# Changing a minibinder against a Sinorhizobium peptidase A2 domain-containing protein

Target, a peptidase A2 domain-containing protein from Sinorhizobium: MSKEILMPKTLTLTRESDRDTIYIPIHVFDVGYTKSGELAAELDTGNDHTCIRQNVFDAIGLVADGRMIQVNGVTGGAAGRTARISIGIETANGHKIKISNHEVVVLPTMTCNVLFGRDMLEFFDVAITRGGTTVLTFD

Starting minibinder: SLREEIEEVARELLERFKDPDDEDDELVESTANAALLATAPDDANVKFVFRTKKGRLYIIVMSKAEFLERLEALRARKAAQ

Computed backbone of the complex, before any changes:
Amino acid sequence: MSKEILMPKTLTLTRESDRDTIYIPIHVFDVGYTKSGELAAELDTGNDHTCIRQNVFDAIGLVADGRMIQVNGVTGGAAGRTARISIGIETANGHKIKISNHEVVVLPTMTCNVLFGRDMLEFFDVAITRGGTTVLTFD
Amino acid sequence: SLREEIEEVARELLERFKDPDDEDDELVESTANAALLATAPDDANVKFVFRTKKGRLYIIVMSKAEFLERLEALRARKAAQ
């Protein structure tokens, strides 16, 4: 009984090789909660912005109406437009975390559909362990 | 009271997320209080934790600016009644 009260709010991610991409399942919503989609986001400690590929953003029906900003990376920079969306994450024991009206950057070209940047990682303790296990702990 | 208004704002947002199957919930944690609202920066995070009857937690995070906008809207609706 008492042990259940102390269960941490965790999400455990697995991959086949320690060189494989770490993917975080997320649920995205527009501000009016009329459009939503489920996406796999690449964990990216090298990026201070969470970014979403334009074609994915459009396919869900989300609208980027914010300001233009420059996002810098390995290949130089890319210009993107900001958007406010809500981001949901479900823990292993079924708890639901919603970050409301989070600013993301929509980019025309990306190597993946979503980069889960340090802006989102700040909500978690992140433990990457050899042998394919990554644990995010919300607090 | 301010406490009741804070909870009402959080509940409006919860109801937009909550699984229809989840029964009655209780606000079990809030970082919003008079001190935070008076002194924290507008981009500071405010967190609410609701627990459903089944024990599922709903954890909602928003900026202080968003929270204040929603609080102002709530007050305006009440004043119009």
């Amino acid at each position: 009984m008492s042990k259940e009260i102390l269960m941490p709010k965790t999400l455990t991610l697995t991959r086949e090789s320690d060189r494989d991409t770490i993917y975080i399942p997320i649920h995205v919503f527009d501000v009016g909660y009329t459009k939503s989609g489920e996406l796999a986001a690449e964990l990216d400690t090298g990026n201070d912005h969470t970014c979403i590929r334009q074609n994915v953003f459009d396919a869900i029906g989300l609208v980027a109406d914010g300001r233009m900003i420059q996002v810098n990376g390995v290949t130089g920079g890319a210009a993107g437009r900001t958007a406010r969306i809500s981001i949901g994450i479900e823990t292993a024991n079924g708890h639901k975390i919603k970050i409301s009206n989070h600013e993301v950057v929509v980019l025309p070209t990306m190597t993946c559909n979503v980069l889960f940047g340090r802006d989102m990682l700040e909500f978690f303790d992140v433990a990457i362990t050899r042998g394919g296990t990554t644990v995010l702990t919300f607090d | 009271s301010l406490r009741e208004e804070i909870e009402e704002v959080a509940r409006e947002l919860l109801e937009r997320f909550k699984d229809p199957d989840d029964e009655d919930d209780e606000l079990v944690e809030s970082t919003a209080n008079a001190a935070l609202l008076a002194t924290a920066p507008d981009d500071a995070n405010v967190k609410f934790v609701f627990r459903t009857k089944k024990g599922r937690l709903y954890i909602i995070v928003m900026s202080k600016a968003e929270f204040l906008e929603r609080l102002e809207a709530l007050r305006a609706r009440k004043a119009a009644q």

All structures and binding effects described here were computed, not measured.

## R16->N, K47->R, I59->P, E66->Y

The starting binder was the first working design. Its R16 (helix 1) touched target Y33, K47 (strand 2) touched target F138, and E66 (helix 3) hydrogen-bonded to target S100. Its I59 (strand 3) lay against target K9, I97 and F138, pairing backbones with target K96 and K98.

Carrying these changes, the binder formed a far weaker predicted interaction. No reliable pose emerged. Proline lacks a backbone NH, so P59 may have broken the strand pairing.

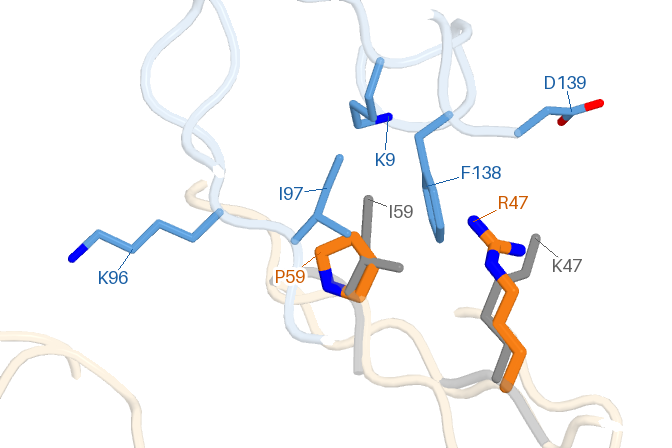
I59->P and K47->R near target K9, I97 and F138, with old side chains gray, new ones orange and target residues blue. Here and below, any dashes link polar atoms that lie close in one sampled model; a bond that most other predictions lack is treated as absent in the text.

## L13->V, G55->A, V61->P, E66->M

Binder L13 touched target Y33, G55 grazed target H95, and E66 bonded to target S100. Binder V61 paired backbones with target K98 and S100 and rested on target I99 and F138.

What followed was severe predicted impairment, without a credible pose. Again, proline may have interrupted the pairing.

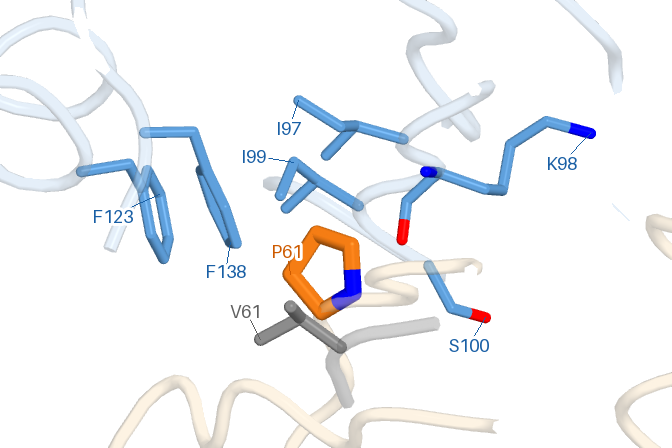
V61->P, laid onto the earlier pose, near target K98, I99 and S100.

## R16->V, L57->N, Y58->D, I59->W

Binder R16 touched target Y33. Along strand 3, L57 lay on target H95 and paired with target K96, Y58 leaned on that lysine, and I59 met target I97 and F138.

Following these changes, modelled binding was much weaker. V16 and W59 kept their predecessors' contacts and D58 bonded to the backbone of target K96, but N57 lost its pairing there, possibly fraying the shared sheet.

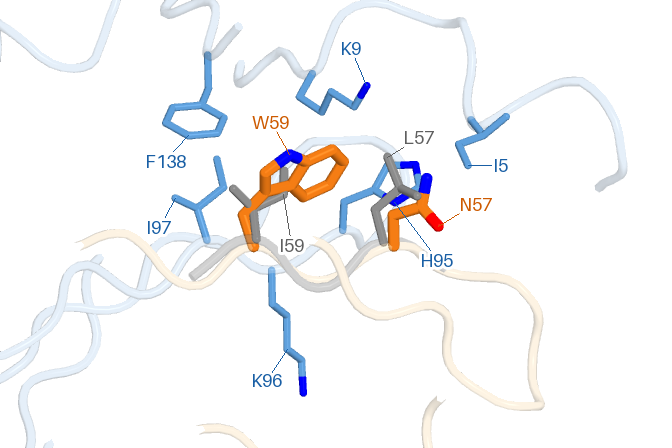
I59->W and L57->N near target H95, K96, I97 and F138.

## F17->L, G55->E, I59->V, I60->A

Binder F17 (helix 1) rested on target K98, G55 and I60 brushed target H95 and K98 respectively, and I59 met target I97 and F138.

The set was a large predicted loss, leaving the pose unresolved. Three side chains shrank, perhaps removing too much nonpolar surface.

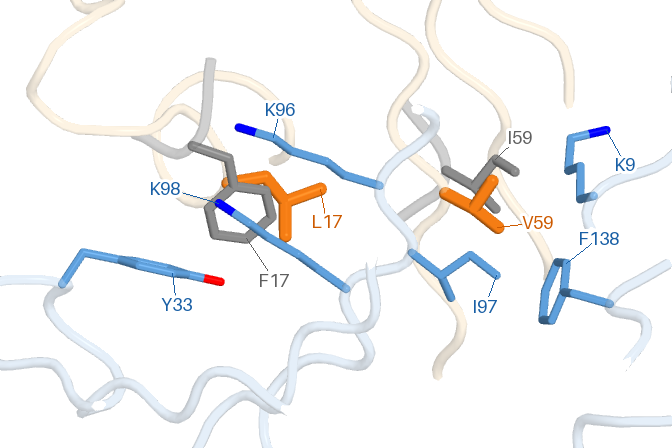
I59->V and F17->L near target I97, K98 and F138.

## F17->H, L57->S, I59->T, V61->F

Binder F17, L57, I59 and V61 covered target K98, H95, I97 and I99, respectively.

Relative to the working design, this mutant was expected to bind worse. The pose shifted, though the backbone pairing survived. H17 hydrogen-bonded to target Y33, T59 to target K9 and H95, and F61 reached target F123. The new bonds apparently could not replace the lost packing on target F138.

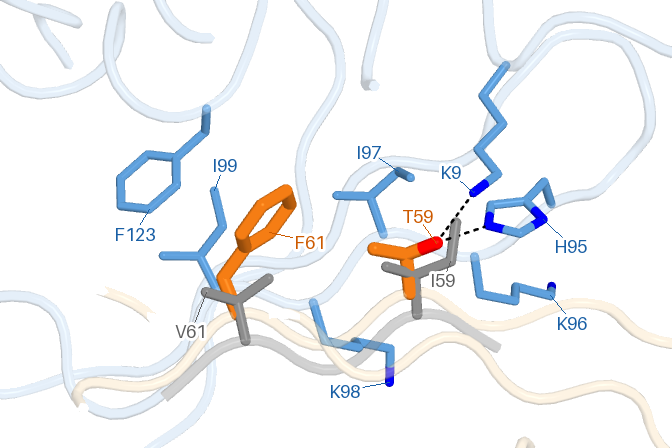
I59->T and V61->F near target K9, H95, I99 and F123.

## F17->V, L57->I, I60->L, V61->L

Binder F17 and, lightly, I60 touched target K98, while L57 and V61 lay on target H95 and I99.

With these changes, the computed interaction was far weaker and no dependable pose appeared. All four positions stayed hydrophobic, suggesting that shape also mattered.

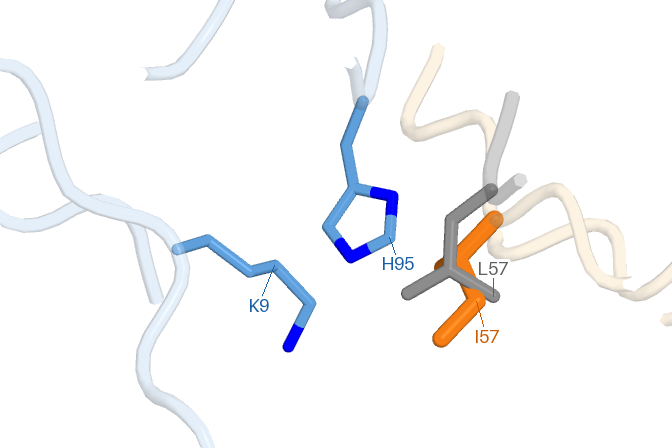
L57->I, laid onto the earlier pose, near target K9 and H95.

## I59->W, V61->Q, M62->L, E66->S

Binder I59 and V61 shared target F138, M62 grazed target S100, and E66 bonded to that serine.

The predicted result was heavy impairment, with no settled pose. Bulky tryptophan and polar glutamine may have fitted the nonpolar patch poorly.

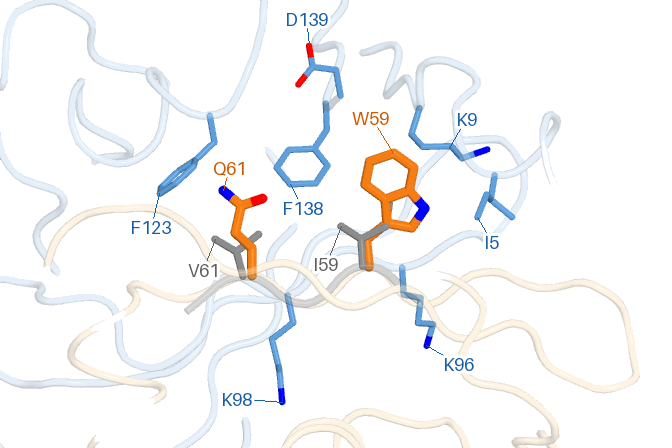
I59->W and V61->Q near target K9, F123 and F138.

## L13->F, N45->R, K54->S, E66->D

Binder L13 touched target Y33, N45 (strand 2) skimmed target F123, and loop residue K54 had no steady partner. Binder E66 contacted target S100 and N101.

Following these changes, the binder was predicted to bind more strongly and became the working design. F13 made a backbone hydrogen bond with target K98, R45 lay against target F123, and the shorter D66 bonded to target N101, while S54 stayed free. Binder F17 now reached target I97, and V61 added a bond to target S100. A closer fit around the paired strands seems likely, though no single change can be credited.

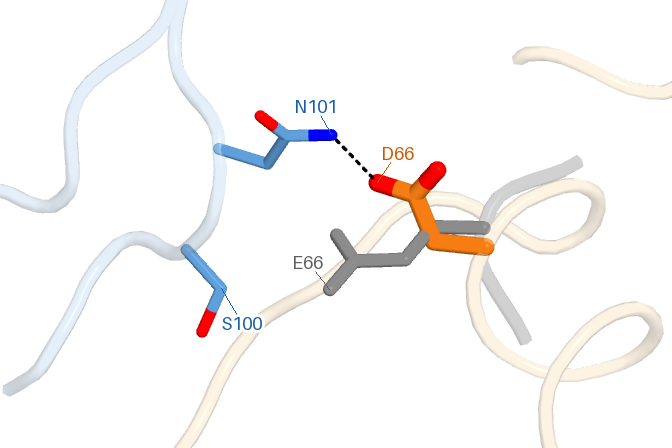
E66->D beside target S100 and N101.

## R56->G, L57->K, V61->T, D66->N

Binder R56 hydrogen-bonded to the backbone of target G94, L57 and V61 lay on target H95 and I99, and D66 bonded to target N101.

This was a major predicted loss, with no trustworthy pose. Flexible glycine and two more polar side chains may have loosened strand 3.

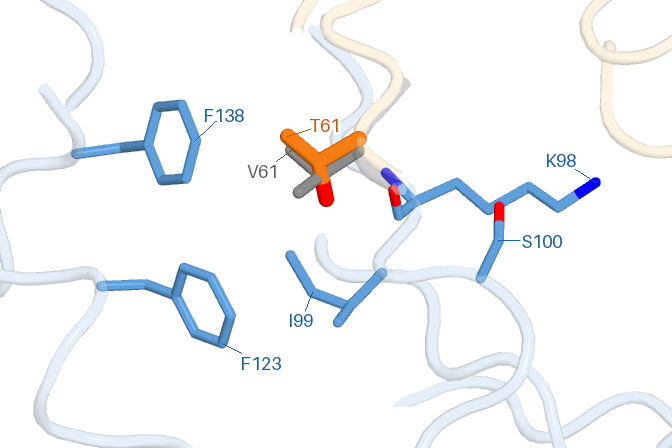
V61->T, laid onto the earlier pose, near target I99, F123 and F138.

## F17->R, V28->P, R56->D, I59->F

Binder F17 now covered target F29, K96, I97 and K98. Binder V28 (strand 1) had no lasting contact, R56 bonded to target G94, and I59 paired with target K96 and K98.

Against the working design, much worse binding was predicted. The pose differed: F59 paired with target K98 and S100, two residues out of register, and R17 made only glancing contacts. Losing the ring at 17 may have let the strand slide.

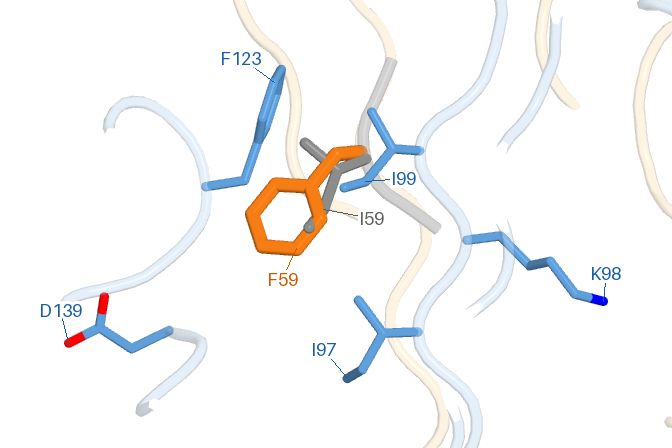
I59->F near target I97, I99 and F123, with the old binder laid onto the new pose.

## K47->E, R51->S, R56->K, Y58->Q

Binder K47 touched target F138 near the like-charged target K9, and R51 formed a salt bridge with target E4. Binder R56 bonded to target G94, and Y58 leaned on target K96.

This mutant formed a far weaker modelled interaction, in a shifted pose. S51 lost the bridge, K56 lost the hydrogen bond, and binder F17 left target K96 and I97. These losses probably outweighed any charge relief from E47.

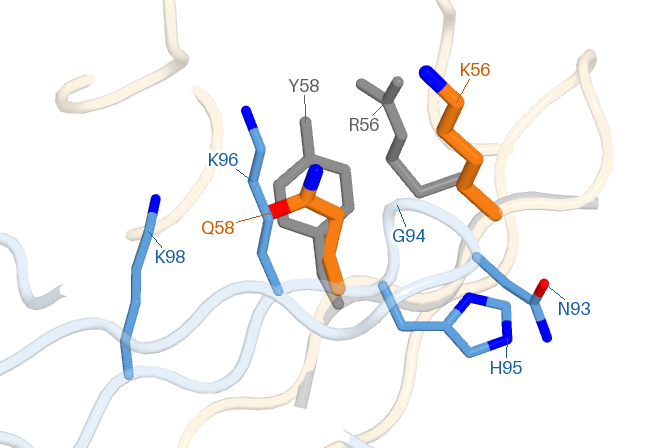
R56->K and Y58->Q near target G94, H95 and K96.

## R45->W, Y58->L, M62->F, D66->E

Binder R45 touched target F123, Y58 met target K96, M62 grazed target S100, and D66 bonded to target N101.

Strong impairment was predicted. W45 added target I99, L58 switched to target K98, and E66 bonded to target S100. However, binder F13 lost its backbone bond and F17 left target F29 and K96, suggesting a poorer seat for helix 1.

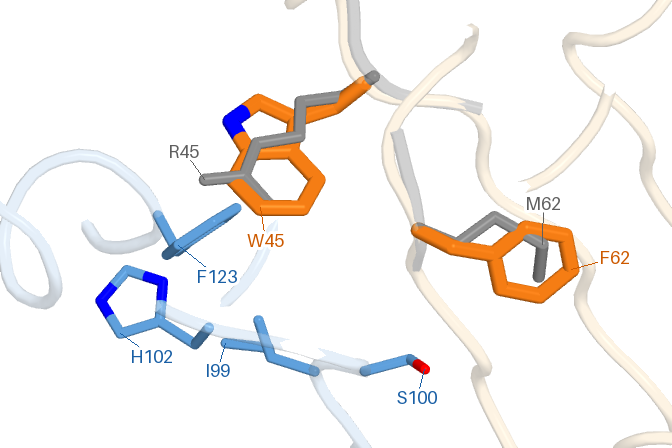
R45->W and M62->F near target I99, S100 and F123.

## V28->K, L57->V, I59->Y, V61->D

Binder V28 had no steady partner, whereas L57, I59 and V61 paired with target K96, K98 and S100.

Afterwards, the binder was expected to bind much more weakly. It moved elsewhere, with Y59 on target P25 and A40, and D61 beside the like-charged target E38. Aspartate probably could not replace valine against target I99.

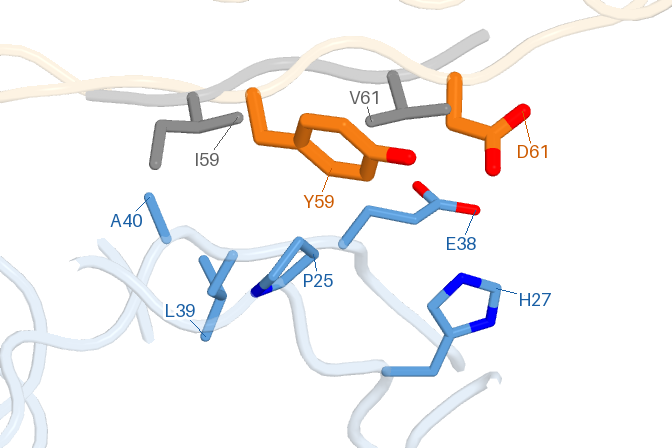
I59->Y and V61->D near target P25, E38 and A40, with the old binder laid onto the new pose.

## R16->Q, D19->A, L57->I, D66->N

Binder R16 and loop residue D19 brushed target G32 and K96, respectively. Binder L57 touched target E4 and H95, and D66 bonded to target N101.

The combination was a predicted loss. Q16 reached target Y33, and I57 kept its pairing. N66 lost its hydrogen bond and binder I59 left target K9, either of which might have contributed.

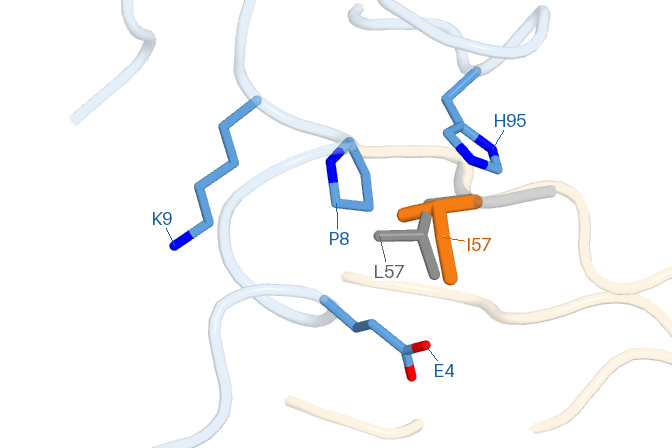
L57->I near target E4, P8 and H95.

## F17->P, V28->Q, R56->K, M62->I

Binder F17 covered target F29 and K96 through K98, V28 had no stable contact, R56 bonded to target G94, and M62 skimmed target S100.

Relative to the working design, far worse binding was computed. I62 settled on target S100, but P17 lost its contacts and K56 kept only faint ones. Proline removed the ring and may also have distorted helix 1.

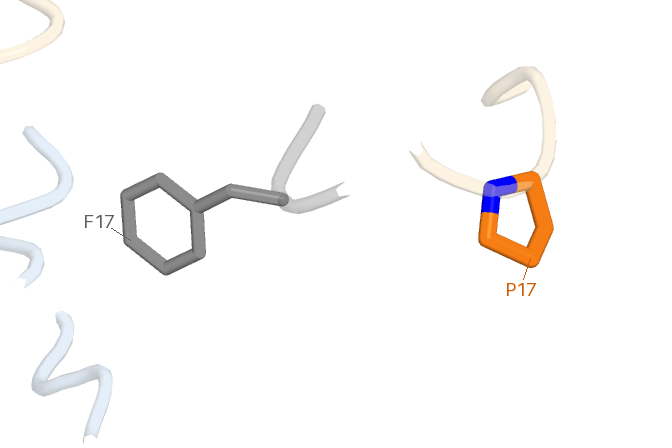
F17->P, with the old binder laid onto the new pose and no target residue close enough to draw.

## R16->N, E23->D, N33->S, S63->T

Binder R16 brushed target G32. Its loop residues E23 and N33 and strand 3 residue S63 had no steady partners.

Carrying these changes, the binder formed a stronger predicted interaction and became the working design. N16 rested on target Y33, the other three remained free, and binder D66 gained a salt bridge with target R84. That bridge may have helped, since V16 and Q16 had also reached target Y33 in weaker mutants.

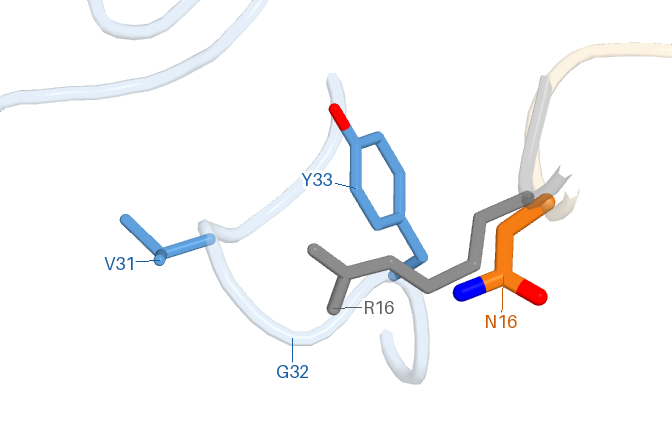
R16->N near target V31, G32 and Y33.

## F13->L, F17->M, R56->L, L57->I

Binder F13 bonded to target K98, F17 covered target F29 and I97, R56 bonded to target G94, and L57 lay on target H95.

Severe impairment followed in the prediction. The pose changed: L13 lost contact, M17 moved to target S100 and N101, and I57 took over the partners of binder I59. The two rings may have helped hold the register.

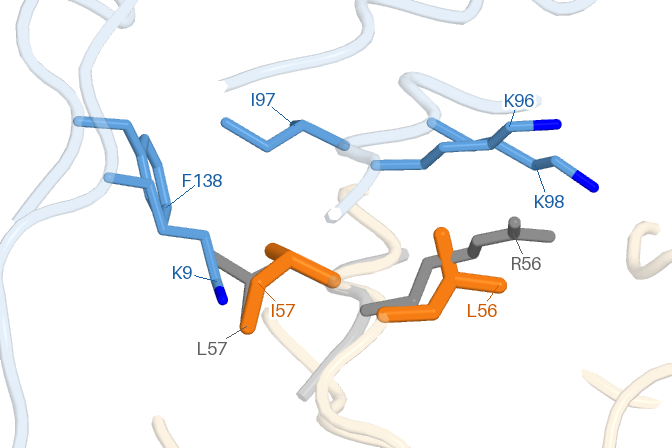
L57->I and R56->L near target K96, I97, K98 and F138, with the old binder laid onto the new pose.

## What this target wants from a binder

The best predicted design carried L13->F, R16->N, E23->D, N33->S, N45->R, K54->S, S63->T and E66->D: SLREEIEEVAREFLENFKDPDDDDDELVESTASAALLATAPDDARVKFVFRTKSGRLYIIVMTKADFLERLEALRARKAAQ

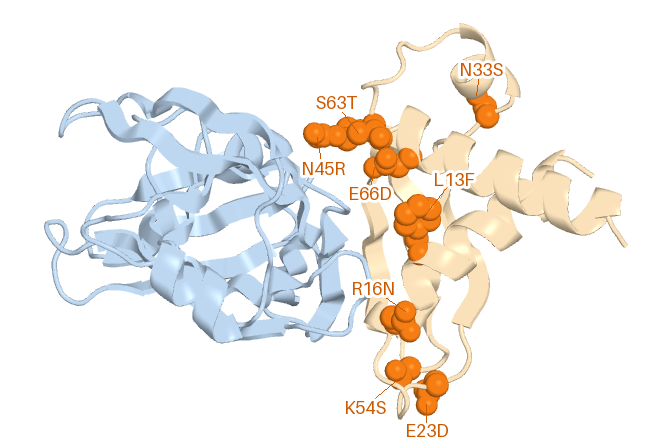
The final complex, with the target pale blue, the binder pale orange and side chains differing from the start as orange spheres.

The predictions favor a binder strand paired with target K96, K98 and S100, with aliphatic L57, I59 and V61 covering target H95, I97, I99 and F138. They also favor aromatic F17 against target F29 and I97, Y58 against target K96, and R56 bonding to target G94. Every mutant altering any of these six binder positions fared worse, although no change was tested alone.

At the edges, the predictions favor binder F13 by target K98 and S100, N16 on target Y33, R45 on target F123, and a short acid at 66 facing target R84. They argue against proline in the paired strand or helix 1, and against polar or aromatic replacements at 59 and 61. Even conservative swaps in this core appeared only in mutants predicted to bind worse.